Redesigning a minibinder against a DUF6876 protein

The target was a DUF6876 domain-containing protein from Acaryochloris thomasi RCC1774. The site considered here was formed from helices, strands and loops, and it offered a mixture of nonpolar, polar and charged side chains.

Target sequence: MKPKELEQRLRQFQPSPTRHRHFTGLLYTDGILYIIEKLEIEWLVLAIATHQKGTSITASKELQQFQCWKFHNGSTPVLFCYRDRLNTSPEFGRQVRATAFPLPELELFVVEGCLMLPSEYEGS

The starting design was a minibinder of 67 residues with three helices.

Starting sequence: NKKKREEAKILLFKIYKEVAEIIFEGDGSSEVIQKLIDLLEKIDEENLSEEEKKFKRKLIKILKKLQ

Co-folded model of the target and the binder:
Amino acid sequence: MKPKELEQRLRQFQPSPTRHRHFTGLLYTDGILYIIEKLEIEWLVLAIATHQKGTSITASKELQQFQCWKFHNGSTPVLFCYRDRLNTSPEFGRQVRATAFPLPELELFVVEGCLMLPSEYEGS
Amino acid sequence: NKKKREEAKILLFKIYKEVAEIIFEGDGSSEVIQKLIDLLEKIDEENLSEEEKKFKRKLIKILKKLQ
Repeated sequence: MKPKELEQRLRQFQPSPTRHRHFTGLLYTDGILYIIEKLEIEWLVLAIATHQKGTSITASKELQQFQCWKFHNGSTPVLFCYRDRLNTSPEFGRQVRATAFPLPELELFVVEGCLMLPSEYEGS
Repeated sequence: NKKKREEAKILLFKIYKEVAEIIFEGDGSSEVIQKLIDLLEKIDEENLSEEEKKFKRKLIKILKKLQ
């Protein structure tokens, strides 16, 4: 699938009450299930899930309610976590050992313990 | 039997944490990755639920892609 077609497909997902449970306890939406199966990005889900138990997140009610995660693909792949959609100052950023990934970046939200695509978020 | 199930779950969770660290640190050698695969394959699936078996298989798949 071409990167542009993939981006268009991801925007077609809509808000839904359906929740899947990851072994780590993190919940996720149909859109996340799709990218896990289609893009084989379980490693990214594991990375995000690991941080949900970290003190930066557990000590912050704001981050427990909303997190914006941005994966930047490139020669030095980096995963950032922000407290809002403005992306002005990351709460956390780390280099990651990513496998091949078809998009230059990917934005995901964690909303009250549920990982989702931006198109699945009702907050805007 | 109950103790063996709990030990299998603990080992699976520990390996999951190691996989996450390899993803972030980027320092997992092929030898380390293969050892983790071997440990996962040694877990007796009689001691795992169906969901845990699927998770074990996913971890092995991730490790093979990181090699």

All structures and binding outcomes were computed rather than measured. Each mutant was made from the running best, initially the starting design, and every mutation was in the binder.

1. Binding was assessed with tryptophan in place of Ile62 and aspartate in place of Leu66; the mutant was predicted to bind less strongly than the running best. The third helix gained a bulky ring and a charge at two aliphatic positions. Neither design could be placed reliably on the target, so contacts could not explain the loss.

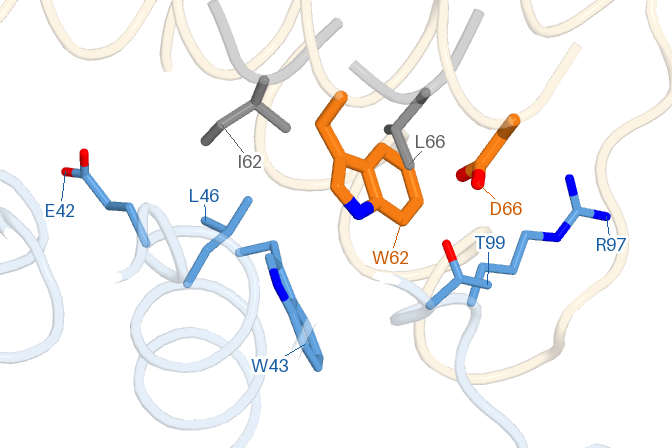
Tryptophan in place of Ile62 and aspartate in place of Leu66 near target Trp43, Leu46 and Arg97, with old side chains gray, new ones orange and target residues blue. Dashes in these pictures mark polar contacts in a single prediction; the description keeps to bonds found in a majority of the models.

2. Isoleucine in place of Tyr16 and glutamate in place of Val19 were compared with the running best; the computed outcome was negative for binding. A new charge on the first helix may have been costly, but the binding arrangement remained uncertain.

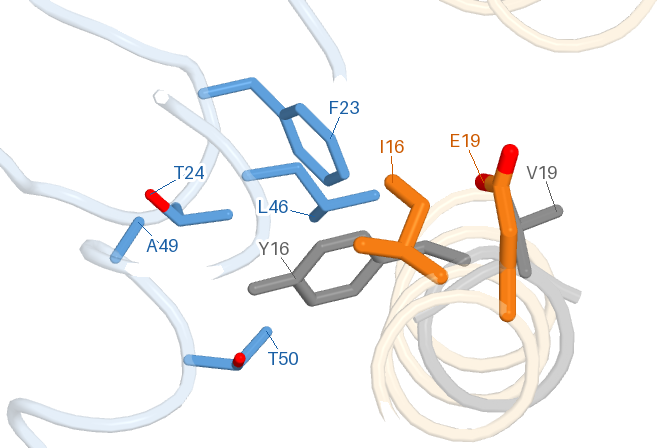
Isoleucine in place of Tyr16 and glutamate in place of Val19 near target Phe23, Leu46 and Thr50.

3. Leucine in place of Phe55 and glutamate in place of Lys61 were predicted to make a looser binder. The third helix lost an aromatic ring and had one charge reversed, with no trustworthy complex to show which mattered.

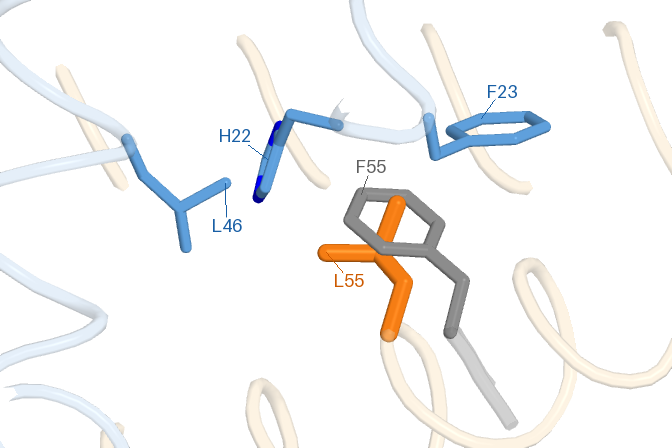
Leucine in place of Phe55 near target His22, Phe23 and Leu46.

4. With aspartate in place of Glu21 and leucine in place of Lys61, the mutant was expected to bind about as strongly as the running best. Shortening an acid in the first helix and removing a charge from the third left the binder's placement unresolved.

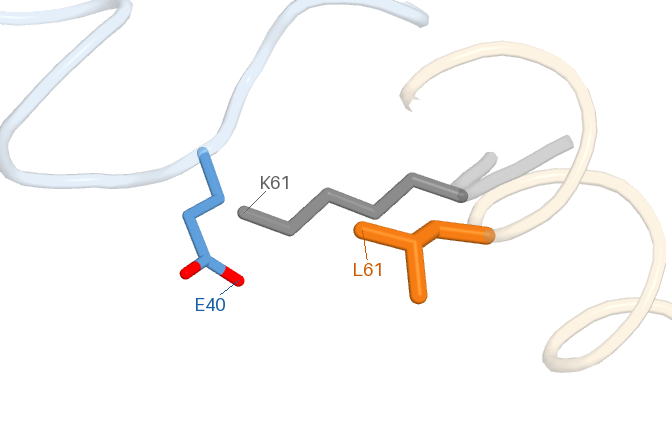
Leucine in place of Lys61 near target Glu40.

5. For aspartate in place of Ile23 and methionine in place of Glu52, the computed effect on binding was negative. The first helix exchanged a nonpolar side chain for an acid, and the third did the reverse. No dependable contacts were available to interpret.

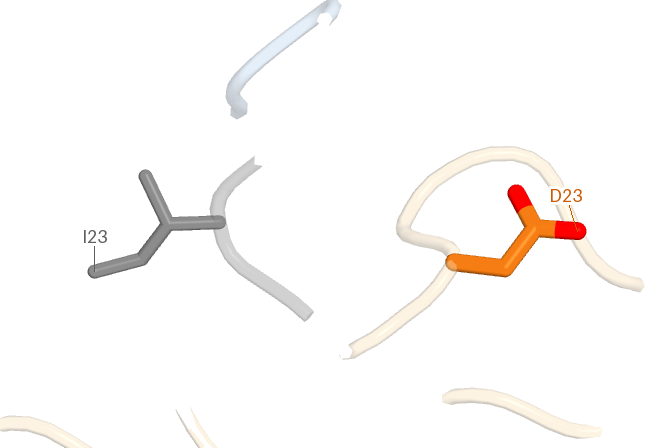
Aspartate in place of Ile23, with the old binder overlaid on the new pose and no target residue near enough to draw.

6. Lysine in place of Ile10 and aspartate in place of Glu25 made the modelled binder neither tighter nor looser. Lys10, in the first helix, found no consistent partner. Asp25, in the following loop, formed a salt bridge with target Arg94 without evident net benefit. The starting design was still the running best.

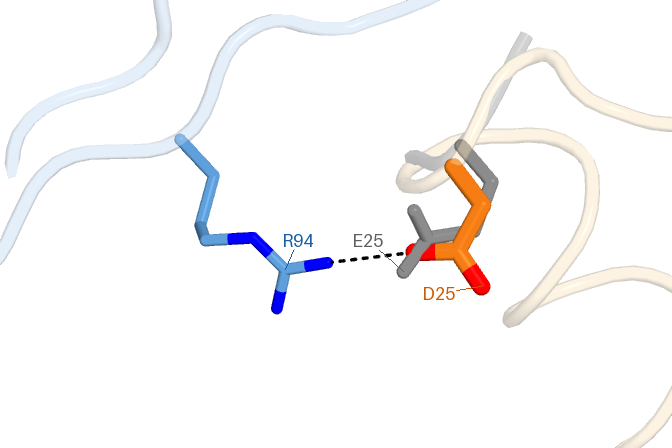
Aspartate in place of Glu25 near target Arg94.

7. With alanine in place of Ile22 and valine in place of Lys58, the mutant was predicted to bind far more strongly than the running best. The binder now took a well-defined position: Ala22 in the first helix grazed target Arg97, and Val58 in the third rested against target Glu42. Smaller side chains may have let both helices approach the surface, although neither mutation was tested alone. Both were carried forward.

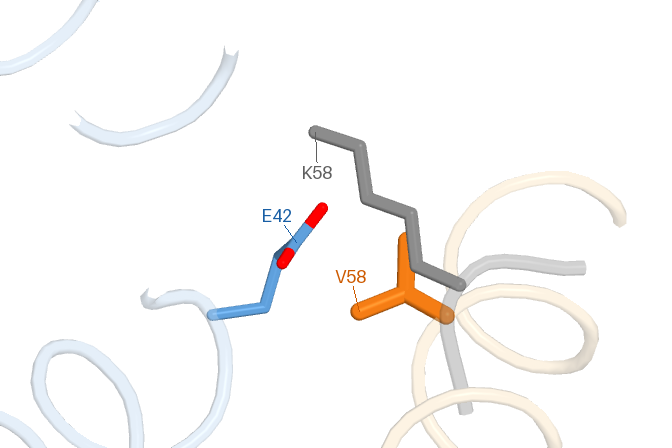
Valine in place of Lys58 near target Glu42.

8. Tyrosine in place of Ile23 and proline in place of Glu52 gave a strongly negative computed outcome. Ile23 had lain against target Trp43 and Val96. Tyrosine kept Trp43 and the main-chain hydrogen bond with target Arg97, but exchanged Val96 for Thr99, while binder Tyr16 lost target Thr50. Pro52 still touched target Phe23. The larger ring may have fitted poorly, or proline may have disturbed the third helix.

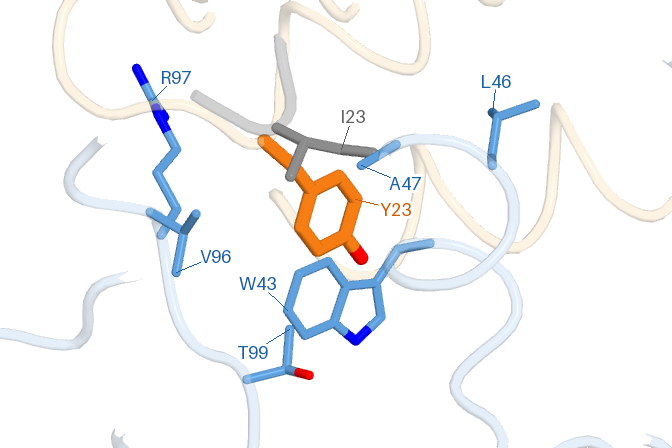
Tyrosine in place of Ile23 near target Trp43, Val96, Arg97 and Thr99.

9. Proline in place of Val19 and asparagine in place of Lys61 were predicted to make a much looser binder. Val19 had contacted target Leu46, and Lys61 had formed salt bridges with target Glu40 and Glu42; the mutant had no reliable placement. Proline lacks the amide hydrogen that a helix needs, and asparagine cannot form a salt bridge, so either could have contributed.

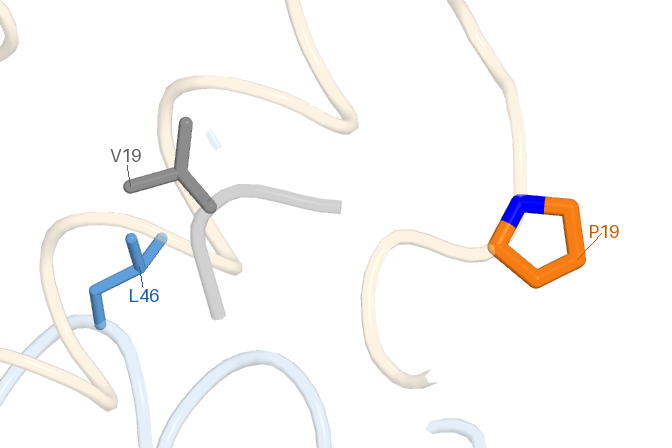
Proline in place of Val19 near target Leu46, with the mutant overlaid on the earlier design's pose.

10. Binding was assessed with asparagine in place of Lys65 and glutamate in place of Leu66; the mutant was predicted to bind far less strongly. At the end of the third helix, Lys65 had paired with target Glu40, while Leu66 had leaned on target Arg97 and hydrogen-bonded to it through the binder's backbone. The complex became uncertain, plausibly because a positive charge and a nonpolar surface disappeared together.

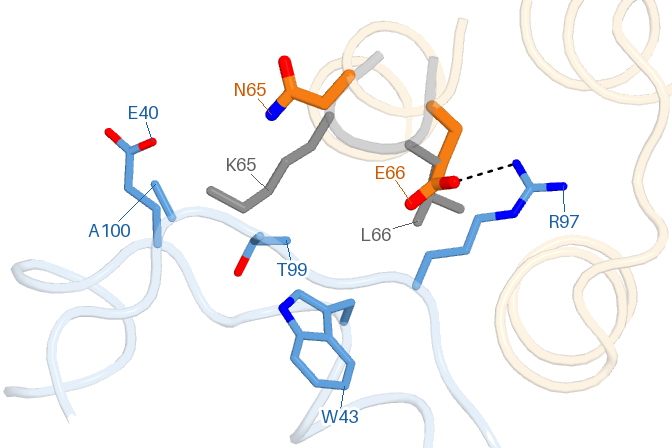
Asparagine in place of Lys65 and glutamate in place of Leu66 near target Glu40, Trp43 and Arg97.

11. Alanine in place of Tyr16 and arginine in place of Lys65 were compared with the running best; the computed outcome was positive. Tyr16 had contacted target Thr24 and Thr50, whereas alanine only brushed target Leu46. Arg65 kept the salt bridge with target Glu40 and added hydrogen bonds to the target backbone at Glu40 and Ala100, although binder Lys61 lost its bridge to Glu40. Arginine's several hydrogen-bond donors may have helped, as may the reduced bulk at position 16. Both mutations were kept.

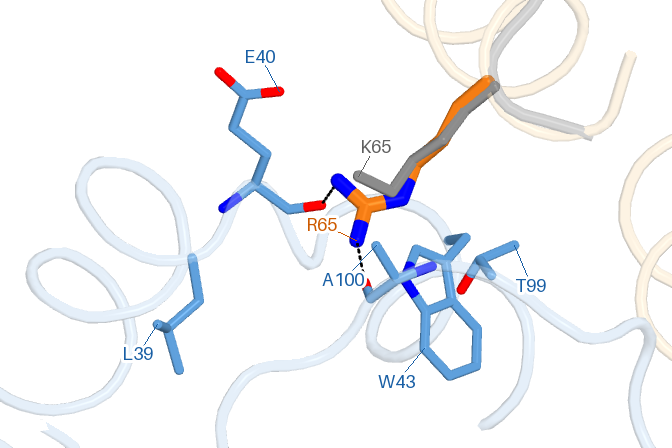
Arginine in place of Lys65 near target Glu40, Thr99 and Ala100.

12. Glutamine in place of Ala22 and tryptophan in place of Phe55 were expected to make a looser binder. The backbone of Gln22 hydrogen-bonded to target Arg97. Phe55 had spanned target Phe23 and Leu46, whereas tryptophan met His22 and Phe23. Binder Leu12 and Phe13 gained contacts, but Arg65 lost its bond to target Ala100. The new contacts apparently did not repay the disturbance to the existing fit.

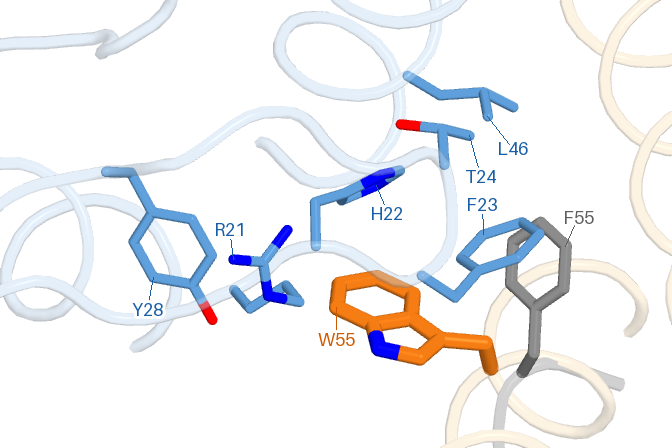
Tryptophan in place of Phe55 near target His22, Phe23 and Leu46.

13. With arginine in place of Phe55 and tyrosine in place of Arg65, the mutant was predicted to bind far less strongly. Arg55 still touched target Phe23, but positions 55 and 59 both lost target Leu46. Tyr65 lay against target Trp43 and Thr99 and hydrogen-bonded to the latter, giving up the bonds to Glu40 and Ala100. Poorer nonpolar packing and the missing salt bridge were both plausible causes.

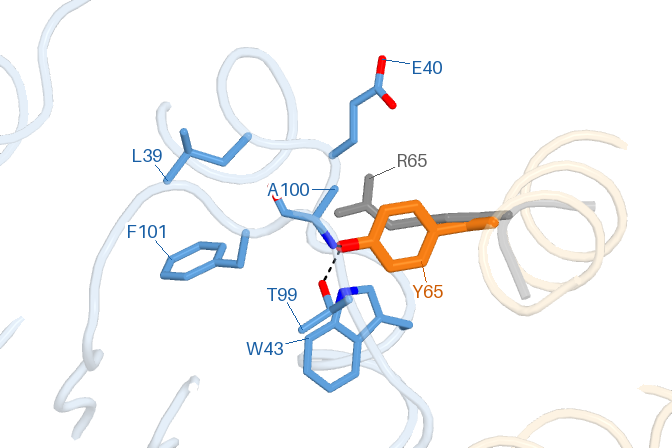
Tyrosine in place of Arg65 near target Glu40, Trp43 and Thr99.

14. For glutamine in place of Glu21 and arginine in place of Lys61, the computed outcome was essentially flat. Position 21 lost its salt bridge with target Arg94, while position 61 kept its bridge with target Glu42. Either both changes mattered little or they offset each other. The running best was unchanged.

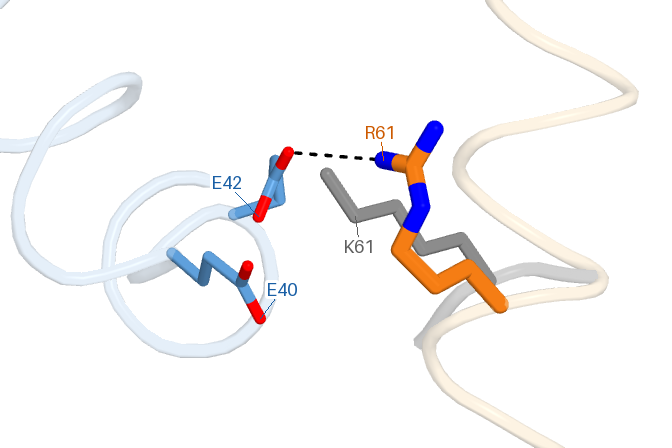
Arginine in place of Lys61 near target Glu40 and Glu42.

15. Serine in place of Ala20 and arginine in place of Lys61 were predicted to make a tighter binder. In the first helix, serine preserved alanine's contacts with target Leu46 and Thr50 and added a hydrogen bond to Thr50. Arg61 again paired with target Glu42. The small hydroxyl side chain was a plausible source of the gain, but mutant 14 could have masked a benefit from arginine. Both mutations were carried forward.

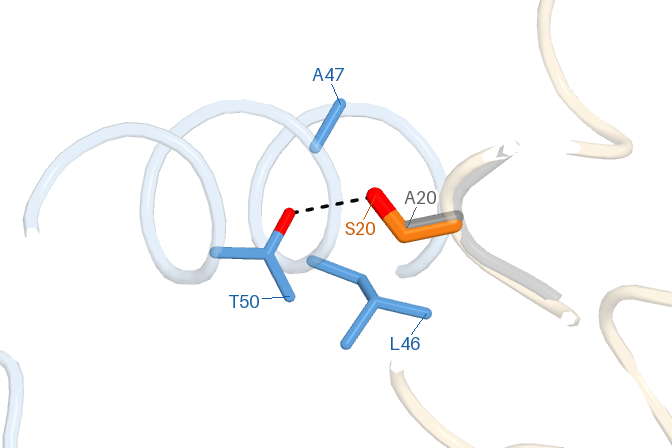
Serine in place of Ala20 near target Leu46, Ala47 and Thr50.

16. With leucine in place of Gly26 and serine in place of Lys35, the mutant was expected to bind about as strongly as the running best. Unlike glycine, Leu26 reached from the loop to target Gln95 and Val96. Binder Ile23 also gained Val96, while Glu25 traded its contacts with Gln95 for a hydrogen bond to target Arg97, so gains and losses may have cancelled. Position 35, in the second helix, had no lasting target contact in either form. Neither mutation was kept.

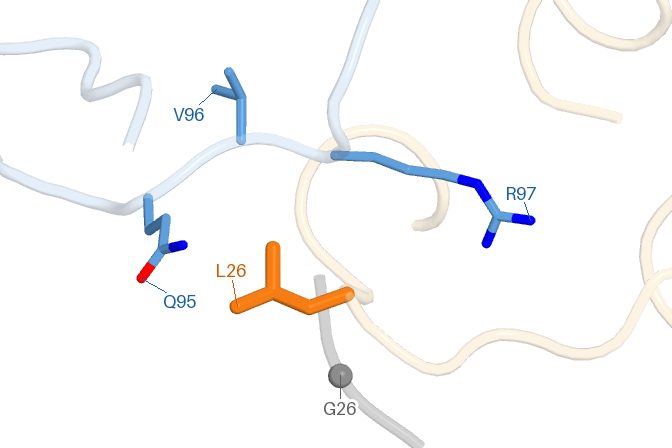
Leucine in place of Gly26 near target Gln95, Val96 and Arg97, with the old binder overlaid on the new pose.

17. Tyrosine in place of Phe24 and glutamate in place of Arg65 gave a strongly negative computed outcome. Phe24, in the loop, had nestled among target Ala47, Leu79, Phe92, Arg94 and Val96. Tyrosine lost Ala47 and Leu79, perhaps because its hydroxyl suited that nonpolar recess poorly. Glu65 kept none of arginine's bonds and may have been repelled by target Glu40, and binder Val58 lost target Phe23. The effects of the two mutations could not be separated.

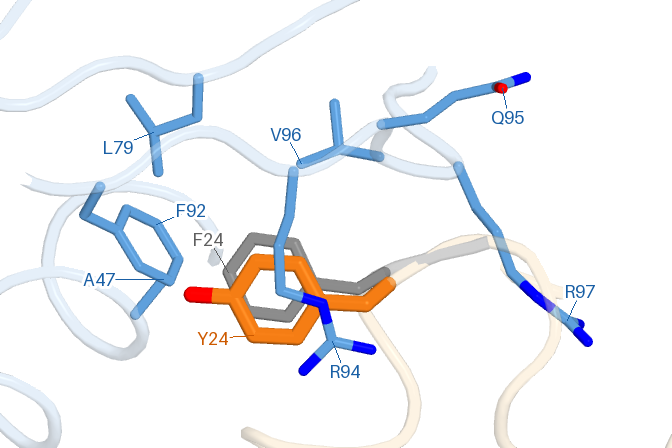
Tyrosine in place of Phe24 near target Ala47, Leu79, Phe92 and Val96.

The best design overall was mutant 15, which combined Ala16, Ser20, Ala22, Val58, Arg61 and Arg65. It had a confidently modelled interface and was predicted to bind far more strongly than the starting design.

Final sequence: NKKKREEAKILLFKIAKEVSEAIFEGDGSSEVIQKLIDLLEKIDEENLSEEEKKFKRVLIRILKRLQ

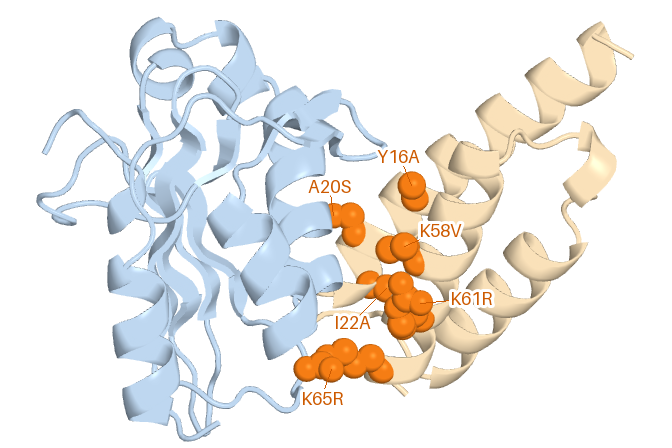
The whole final complex, with the target pale blue, the binder pale orange and side chains that differ from the start as orange spheres.

The predictions favored a nonpolar centre supplied by two helices. Binder Val19, Phe55, Leu59 and Ile62 gathered on target Leu46, binder Ile23 and Ile62 met target Trp43, and binder Phe13, Lys54, Phe55 and Val58 surrounded target Phe23. From the loop, Phe24 reached target Ala47, Leu79 and Phe92. Compact side chains were favored at binder positions 16, 20, 22 and 58, with serine at 20 offering a hydrogen bond to target Thr50.

Around this centre, the predictions favored arginine at binder positions 61 and 65, opposite target Glu42 and Glu40, and main-chain hydrogen bonds from binder positions 23 and 25 to target Arg97 and Gln95. They disfavored mutants with acids at binder positions 19, 23 or 66, prolines in the helices, larger side chains at 22, 23, 24 or 62, replacements for Phe55, or no positive charge at 65. Because the mutations always came in pairs, each preference at a single position remained an inference.